# Nanobody design against a DinB-like domain-containing protein from Chloroflexota

Target sequence: MPALYRKSLIVGLNADIPHYRQSTNIYDYFCKSFLLASIIKPHSRIIRRRTMENNTFKKWLLTLLPEIFGATEAEYGYILDNGRAGIFGTIDTLDAAAASAAPKPGAETIASHSGHTLYLMELFAAYSNGENPKADWPGSWKNRSIDQAAWNEMRAKIRATYEDILDFINKREDWNEDVMAASMILLGHCAYHLGEIKQLYSSTAQ

Starting nanobody, numbered sequentially along its chain: EVQLVESGGGLVQAGGSLRLSCVASGIDVGTRSLAWYRQPPGNERDWVATIGRRSIFYADSVKGRFTVSRDNAKNTLYLQMNSLEPEDTATYYCWDHRRKIWGQGTLVTVSS

Backbone model:
């Protein structure tokens, strides 16, 4: 693939958007996107065309997001090559000691990637629910080492927040380009951190 | 609009059992992730259990002794507590994950 094409498609994860790194984070973008979408009243012809487009986009979100989490019964995957062990299939098999194992001193762990992923999911869910929490980017990376009680609670929260997100996506009827972008960014972030978690699993859990 | 009301707390001897109830209004218990937390006297709130649509999680300290369940017809969440120990003494709270809303709590006291 062309190098320019790859750089253009990796939005919001690295240094592809300088403004994202300096002053505005992706979660502020989510908030603005959800608020703006609630104001617009569609016309009847626009409603029919947007309903068709929104249903197609929603269908793919409701197909791909469950695959990333390993909560699909589909015979084949669009994203995962080796079966159905998404986020749940990986983290549900680990105790806190395994989730806290670092491949080298100072490295992030399955626990810290899981906690950061949960933070992303909770912000998306909060904005979907009409809330406007202040983002704390540094705080989302606290849990390199985690005890078993906190690990059990975190996994319960990841599952609960996942269920809320699917419900919000399924019930949302007013989509625009900004909301679609925010939803794609959520999908990309969950897939990215799944990749990190799977690499850590391979290198630390045997 | 969303309200969670706990009941069923009381005084019980060690080894005994209690069943706590959380009656919900403004939400459908069958479609939500709901949790029990407890706050021992003078301490922070501790997570006890979570029940989602397809999953149930327990804190290790209560696993095998406590059972969370729900009755969708009564819109009620339950916590069955068996083999109670003095360390289980706390105010028990129901929690709706989506709205981040607490009930008012019900006190459980386990005497030795």

All structures and outcomes described here were predicted computationally, and none has been tested by experiment.

Round 1. Changing histidine 97 to leucine in the binder's CDR3 was predicted to be deleterious. His97 had rested against the target's Lys157 and Ala160 and hydrogen-bonded to its Thr161. Leucine cannot make that bond, which may explain the result, although the complex was too uncertain to show its contacts. The starting design remained the template, the best design so far and the basis for the next round.

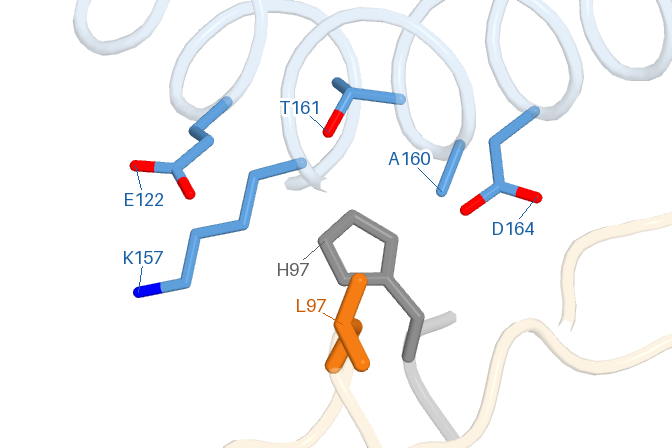
Histidine 97 (old, gray) to leucine (new, orange), with target residues including Lys157, Ala160 and Thr161 in blue. Each close-up shows one of several predicted models, with close polar atoms joined by dashes; the discussion ignores those that don't recur across predictions.

Round 2. Two CDR2 substitutions, threonine 50 to isoleucine and arginine 54 to lysine, together increased predicted affinity. Thr50 had touched the target's Ala156, while Ile50 also covered Ala160, a plausible match of nonpolar surfaces. Arg54 had only grazed the target's Glu163, whereas Lys54 made a backbone hydrogen bond with it. The binder's Ser33 left Ala160 and Glu163 to hydrogen-bond with the target's Asp164, and its Arg53 lost packing against Glu163. Framework Tyr37 gained packing against the target's Glu153 and a hydrogen bond to Lys157. Neither substitution could be credited alone, and both entered the template.

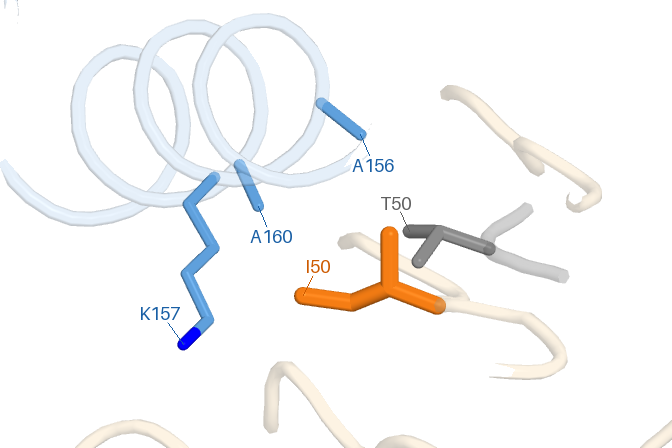
Threonine 50 to isoleucine, with the target's Ala156, Lys157 and Ala160.

Round 3. With threonine 31 changed to glutamate in CDR1, the design came out ahead in the prediction. Threonine had scarcely reached the target's Lys171, but the longer, negatively charged glutamate formed a salt bridge with it. This pairing apparently outweighed the loss of a salt bridge between the binder's Arg98 and the target's Asp164. Glu31 was kept.

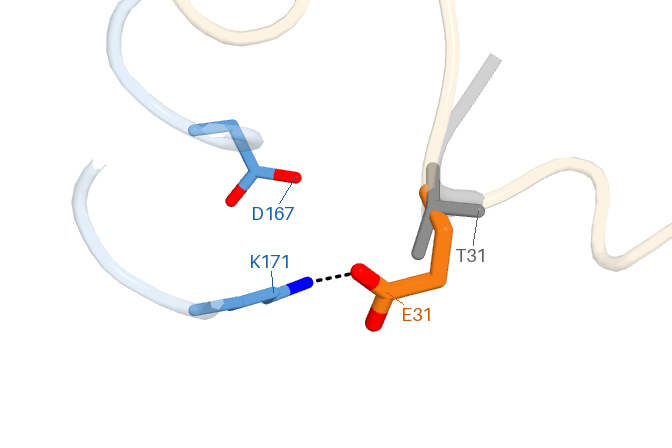
Threonine 31 to glutamate, with the target's Asp167 and Lys171.

Round 4. The substitution of glycine 52 to arginine in CDR2 was strongly disfavored by the calculation. Gly52 had made only glancing contact with the target's Glu163, and with arginine the binder could not be placed reliably. A positive charge might seem suited to this acidic area, but the loop probably lacked room for a large side chain or needed glycine's backbone freedom. The template kept Gly52.

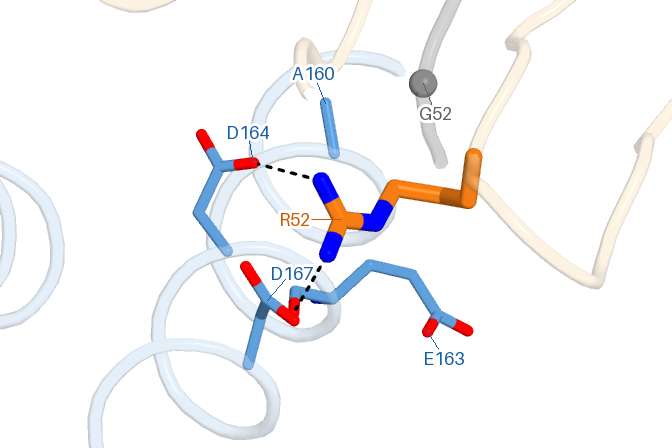
Glycine 52 to arginine, with the target's Ala160, Glu163, Asp164 and Asp167.

Round 5. Serine 55 to proline in CDR2, combined with histidine 97 to lysine in CDR3, sharply decreased predicted affinity. Ser55 had held the target's Glu163 through backbone and side-chain hydrogen bonds, and proline has neither an amide hydrogen nor a hydroxyl to donate. His97 had lain against the target's Glu122 and Lys157 while bonding to Thr161, so lysine could have put like charges together near Lys157. No dependable binding geometry emerged, and either substitution could have been responsible. Both were dropped.

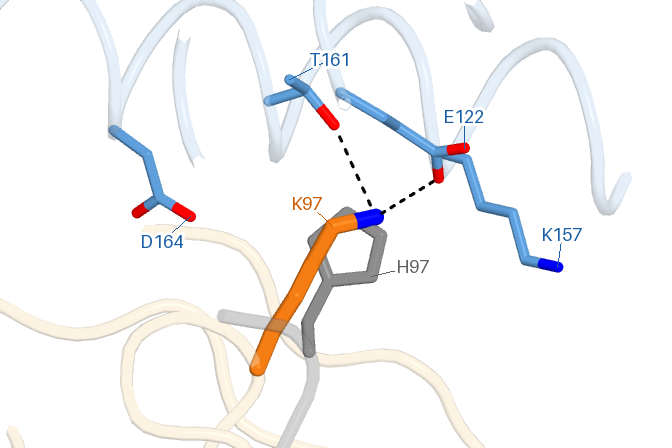
Histidine 97 to lysine, with the target's Glu122, Lys157, Thr161 and Asp164.

Round 6. Changing arginine 99 to tryptophan in CDR3 was predicted to be harmful. Arg99 had lain against Glu131, in a target loop, and formed a salt bridge with it. Tryptophan touched both Glu131 and the target's Asn129 but could not pair charges. Although the binder's Arg98 recovered its salt bridge to the target's Asp164, the broader contact seemed a poor exchange for the charge at position 99. Arg99 stayed.

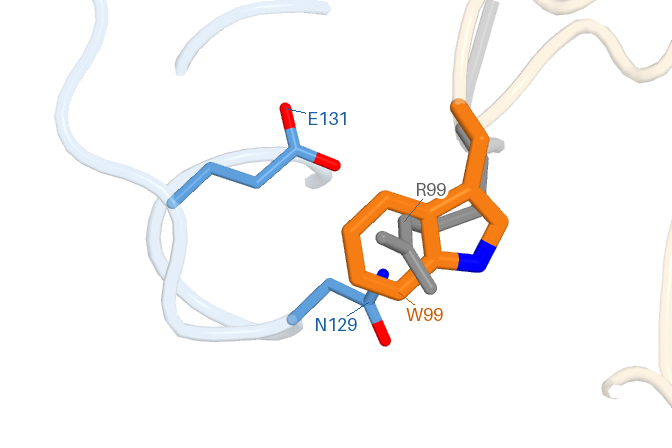
Arginine 99 to tryptophan, with the target's Asn129 and Glu131.

Round 7. The variant taking arginine 98 to glutamine in CDR3 came out far behind in the prediction. In the starting design Arg98 had formed salt bridges with the target's Asp164 and Asp167, but in the current template it simply rested against the target's Asn129. The glutamine complex was too uncertain to interpret, and that modest earlier contact did not explain so large a setback. The template was unchanged.

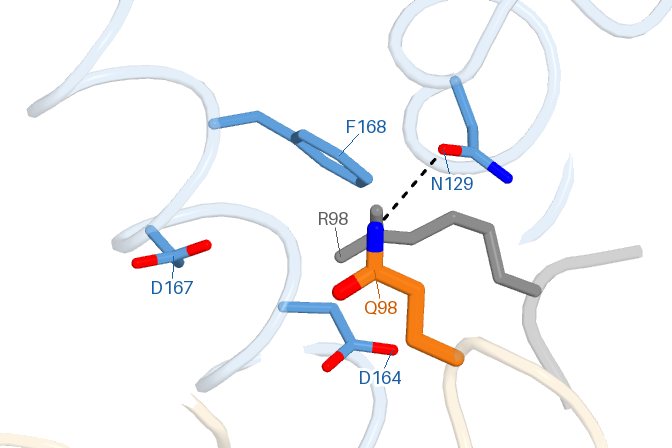
Arginine 98 to glutamine, with the target's Asn129, Asp164, Asp167 and Phe168.

Round 8. Arginine 32 to tyrosine in CDR1 and arginine 99 to methionine in CDR3 were together predicted to be highly deleterious. Arg32 had no consistent contact with the target, whereas Arg99 supplied the salt bridge to the target's Glu131, which methionine cannot form. Losing that bridge would fit round 6, but the binder's position was unresolved and the tyrosine may also have contributed. Neither was retained.

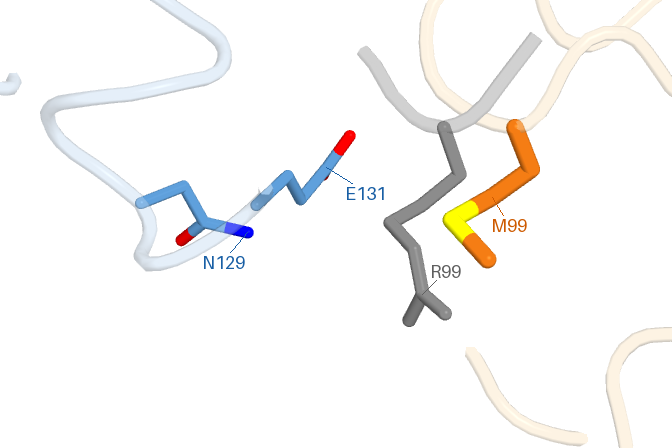
Arginine 99 to methionine, with the target's Asn129 and Glu131.

Round 9. Predicted affinity decreased steeply on changing phenylalanine 57 to tyrosine in CDR2. Both rings lay against the target's Ala156 and Arg159, so the contacts did not account for the difference. Tyrosine's hydroxyl lengthens the side chain and may have been hard to accommodate there. The template kept Phe57.

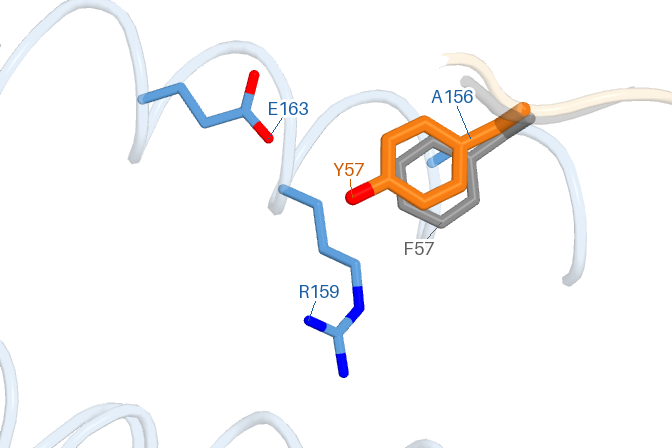
Phenylalanine 57 to tyrosine, with the target's Ala156, Arg159 and Glu163.

Round 10. Glycine 52 to phenylalanine in CDR2 was predicted to be very harmful. Where glycine had just brushed the target's Glu163, the aromatic ring left the binder without a credible placement. A charged and a nonpolar side chain had now fared similarly, which suggested that bulk or backbone shape mattered more than charge. Gly52 was retained.

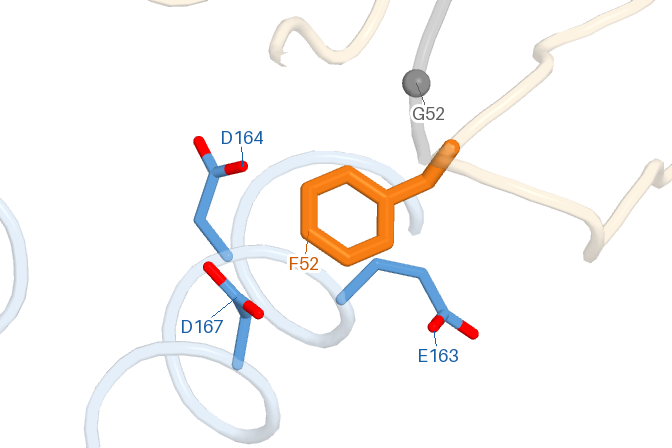
Glycine 52 to phenylalanine, with the target's Glu163, Asp164 and Asp167.

Round 11. The calculation disfavored changing glutamate 31 to tyrosine in CDR1. The salt bridge to the target's Lys171 gave way to a marginal contact, and new packing between the binder's Arg98 and the target's Phe168 apparently did not compensate. With threonine and tyrosine both behind glutamate, the negative charge looked like the useful feature. Glu31 remained.

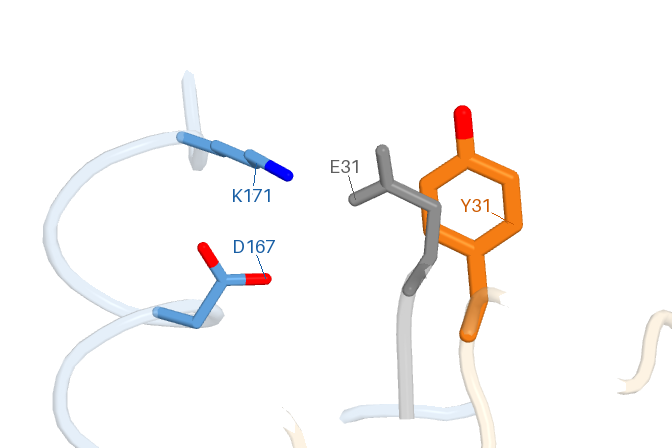
Glutamate 31 to tyrosine, with the target's Asp167 and Lys171.

Round 12. Changing arginine 98 to leucine in CDR3 was predicted to be beneficial. Leucine preserved the contact with the target's Asn129 and added one with its Ala125, while the binder's Arg32 gained a hydrogen bond to Asn129. Since glutamine had fared badly here, merely removing the charge was not enough. More likely, a compact nonpolar side chain suited this helical surface better than either polar one. Leu98 joined the template.

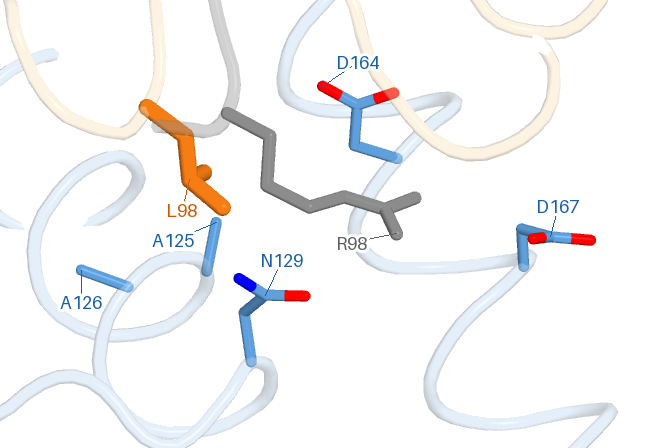
Arginine 98 to leucine, with target residues including Ala125, Ala126 and Asn129.

Round 13. Taking isoleucine 50 to serine in CDR2 decreased predicted affinity. Isoleucine had covered the target's Ala156 and Ala160, whereas the small, polar serine only skimmed Ala156. The binder also lost hydrogen bonds from Arg32 to the target's Asn129 and from Tyr37 to its Lys157, along with packing of Arg53 against the target's Asp164. Filling the space over the alanines thus seemed to support the wider interface. Ile50 was kept.

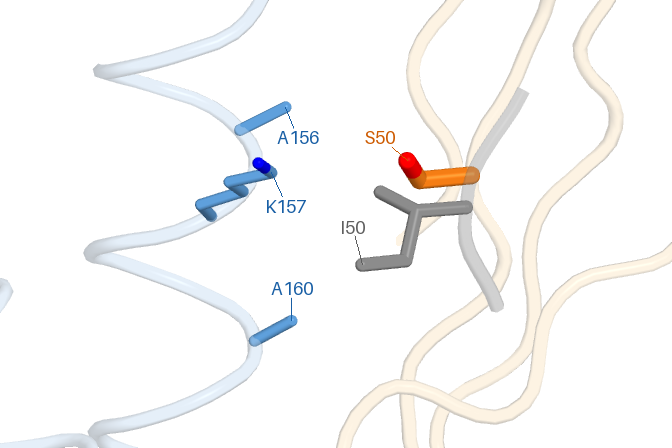
Isoleucine 50 to serine, with the target's Ala156, Lys157 and Ala160.

Round 14. With serine 33 changed to glycine in CDR1, the design fell far behind in the prediction. Removing the hydroxyl eliminated the hydrogen bond to the target's Asp164 and left only a faint contact. In the binder's CDR3, His97 lost its hydrogen bond to the target's Thr161, and Lys100 its salt bridge to the target's Glu122. The serine may therefore have helped position the neighboring loop as well. It stayed in the template.

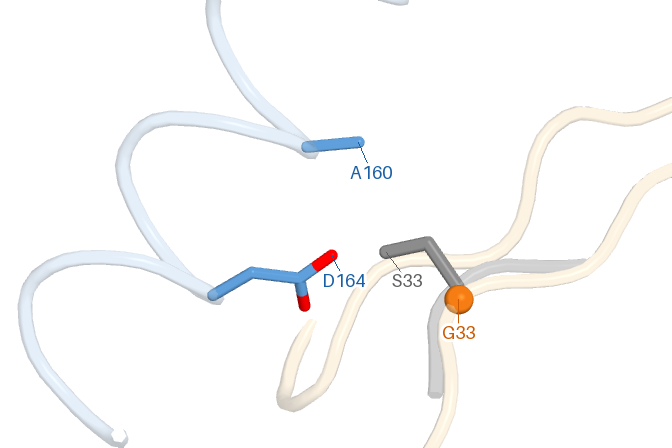
Serine 33 to glycine, with the target's Ala160 and Asp164.

Round 15. The pairing of isoleucine 50 to tyrosine in CDR2 with histidine 97 to serine in CDR3 was heavily disfavored by the calculation. Tyr50 lay against the target's Lys157 instead of Ala156 and Ala160. Ser97 made no lasting contact, whereas histidine had hydrogen-bonded to the target's Glu122 and Thr161 and touched Lys157. The binder's Arg32 lost its bond to the target's Asn129, and its Arg53 lost packing against Glu163. Tyrosine may have been too large and serine too short, but their effects could not be separated. Both were discarded.

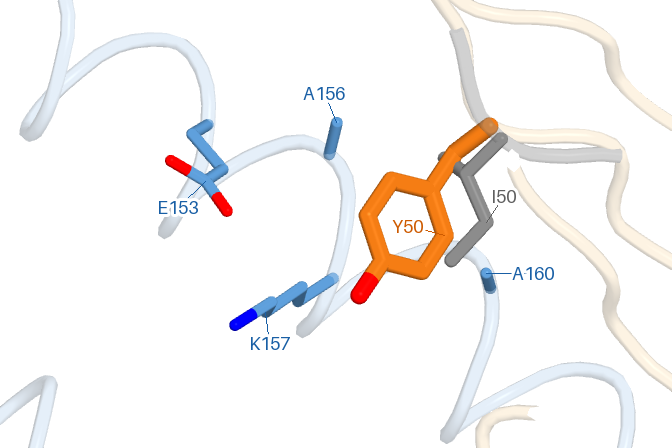
Isoleucine 50 to tyrosine, with the target's Glu153, Ala156, Lys157 and Ala160.

Round 16. Phenylalanine 57 to histidine in CDR2 was predicted to be helpful. Histidine met the same target residues, Ala156 and Arg159, so the contacts again offered no explanation. The predicted order of histidine, then phenylalanine, then tyrosine was consistent with a preference for a smaller ring. His57 was adopted.

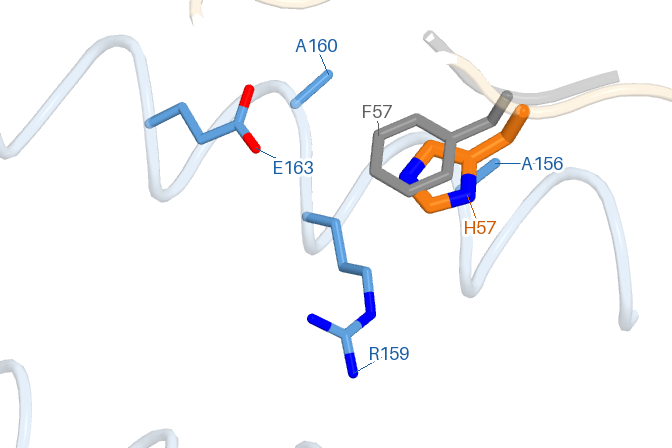
Phenylalanine 57 to histidine, with the target's Ala156, Arg159, Ala160 and Glu163.

The design from round 16 was the best overall, far ahead of the start in the prediction and with a confidently modelled interface. It carried the substitutions Glu31, Ile50, Lys54, His57 and Leu98.

Final sequence: EVQLVESGGGLVQAGGSLRLSCVASGIDVGERSLAWYRQPPGNERDWVAIIGRKSIHYADSVKGRFTVSRDNAKNTLYLQMNSLEPEDTATYYCWDHLRKIWGQGTLVTVSS

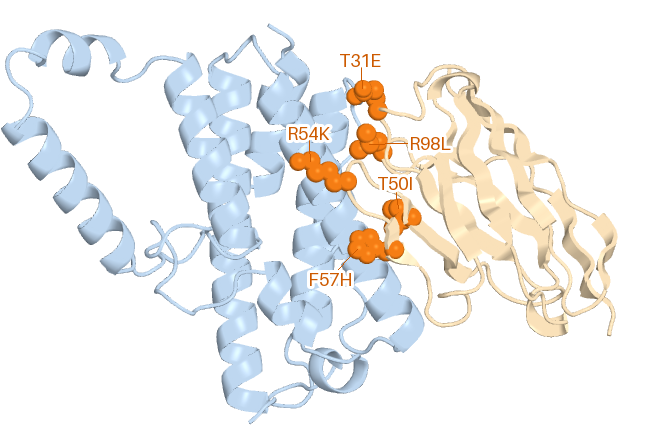
The whole final complex, with the target in pale blue, the binder in pale orange and side chains that differ from the start as orange spheres.

Against this target, the predictions favored a binder that combined nonpolar cover for helical alanines with polar partners for the surrounding residues. The target's Ala156 and Ala160 suited a medium-sized aliphatic side chain, isoleucine at binder position 50, with a compact ring at 57 against Ala156 and Arg159. The target's Ala125, Asn129 and Phe168 accommodated leucine at binder position 98. Charge pairing was favored between the binder's Glu31 and the target's Lys171, and between the binder's Arg99 and the target's Glu131.

The modelled interface also relied on hydrogen bonds, from the binder's Ser33 to the target's Asp164, from its His97 to the target's Thr161, and from binder residues 53 to 55 to the target's Glu163. Framework Tyr37, Trp47 and Asp60 met the target around Asn152 and Glu153, but were never varied. The calculations argued against bulk at binder position 52, tyrosine at 57, glutamine at 98, shrinking 33 or 50, and removing the charge at 31 or 99. They also favored keeping His97, although only leucine was tried there on its own.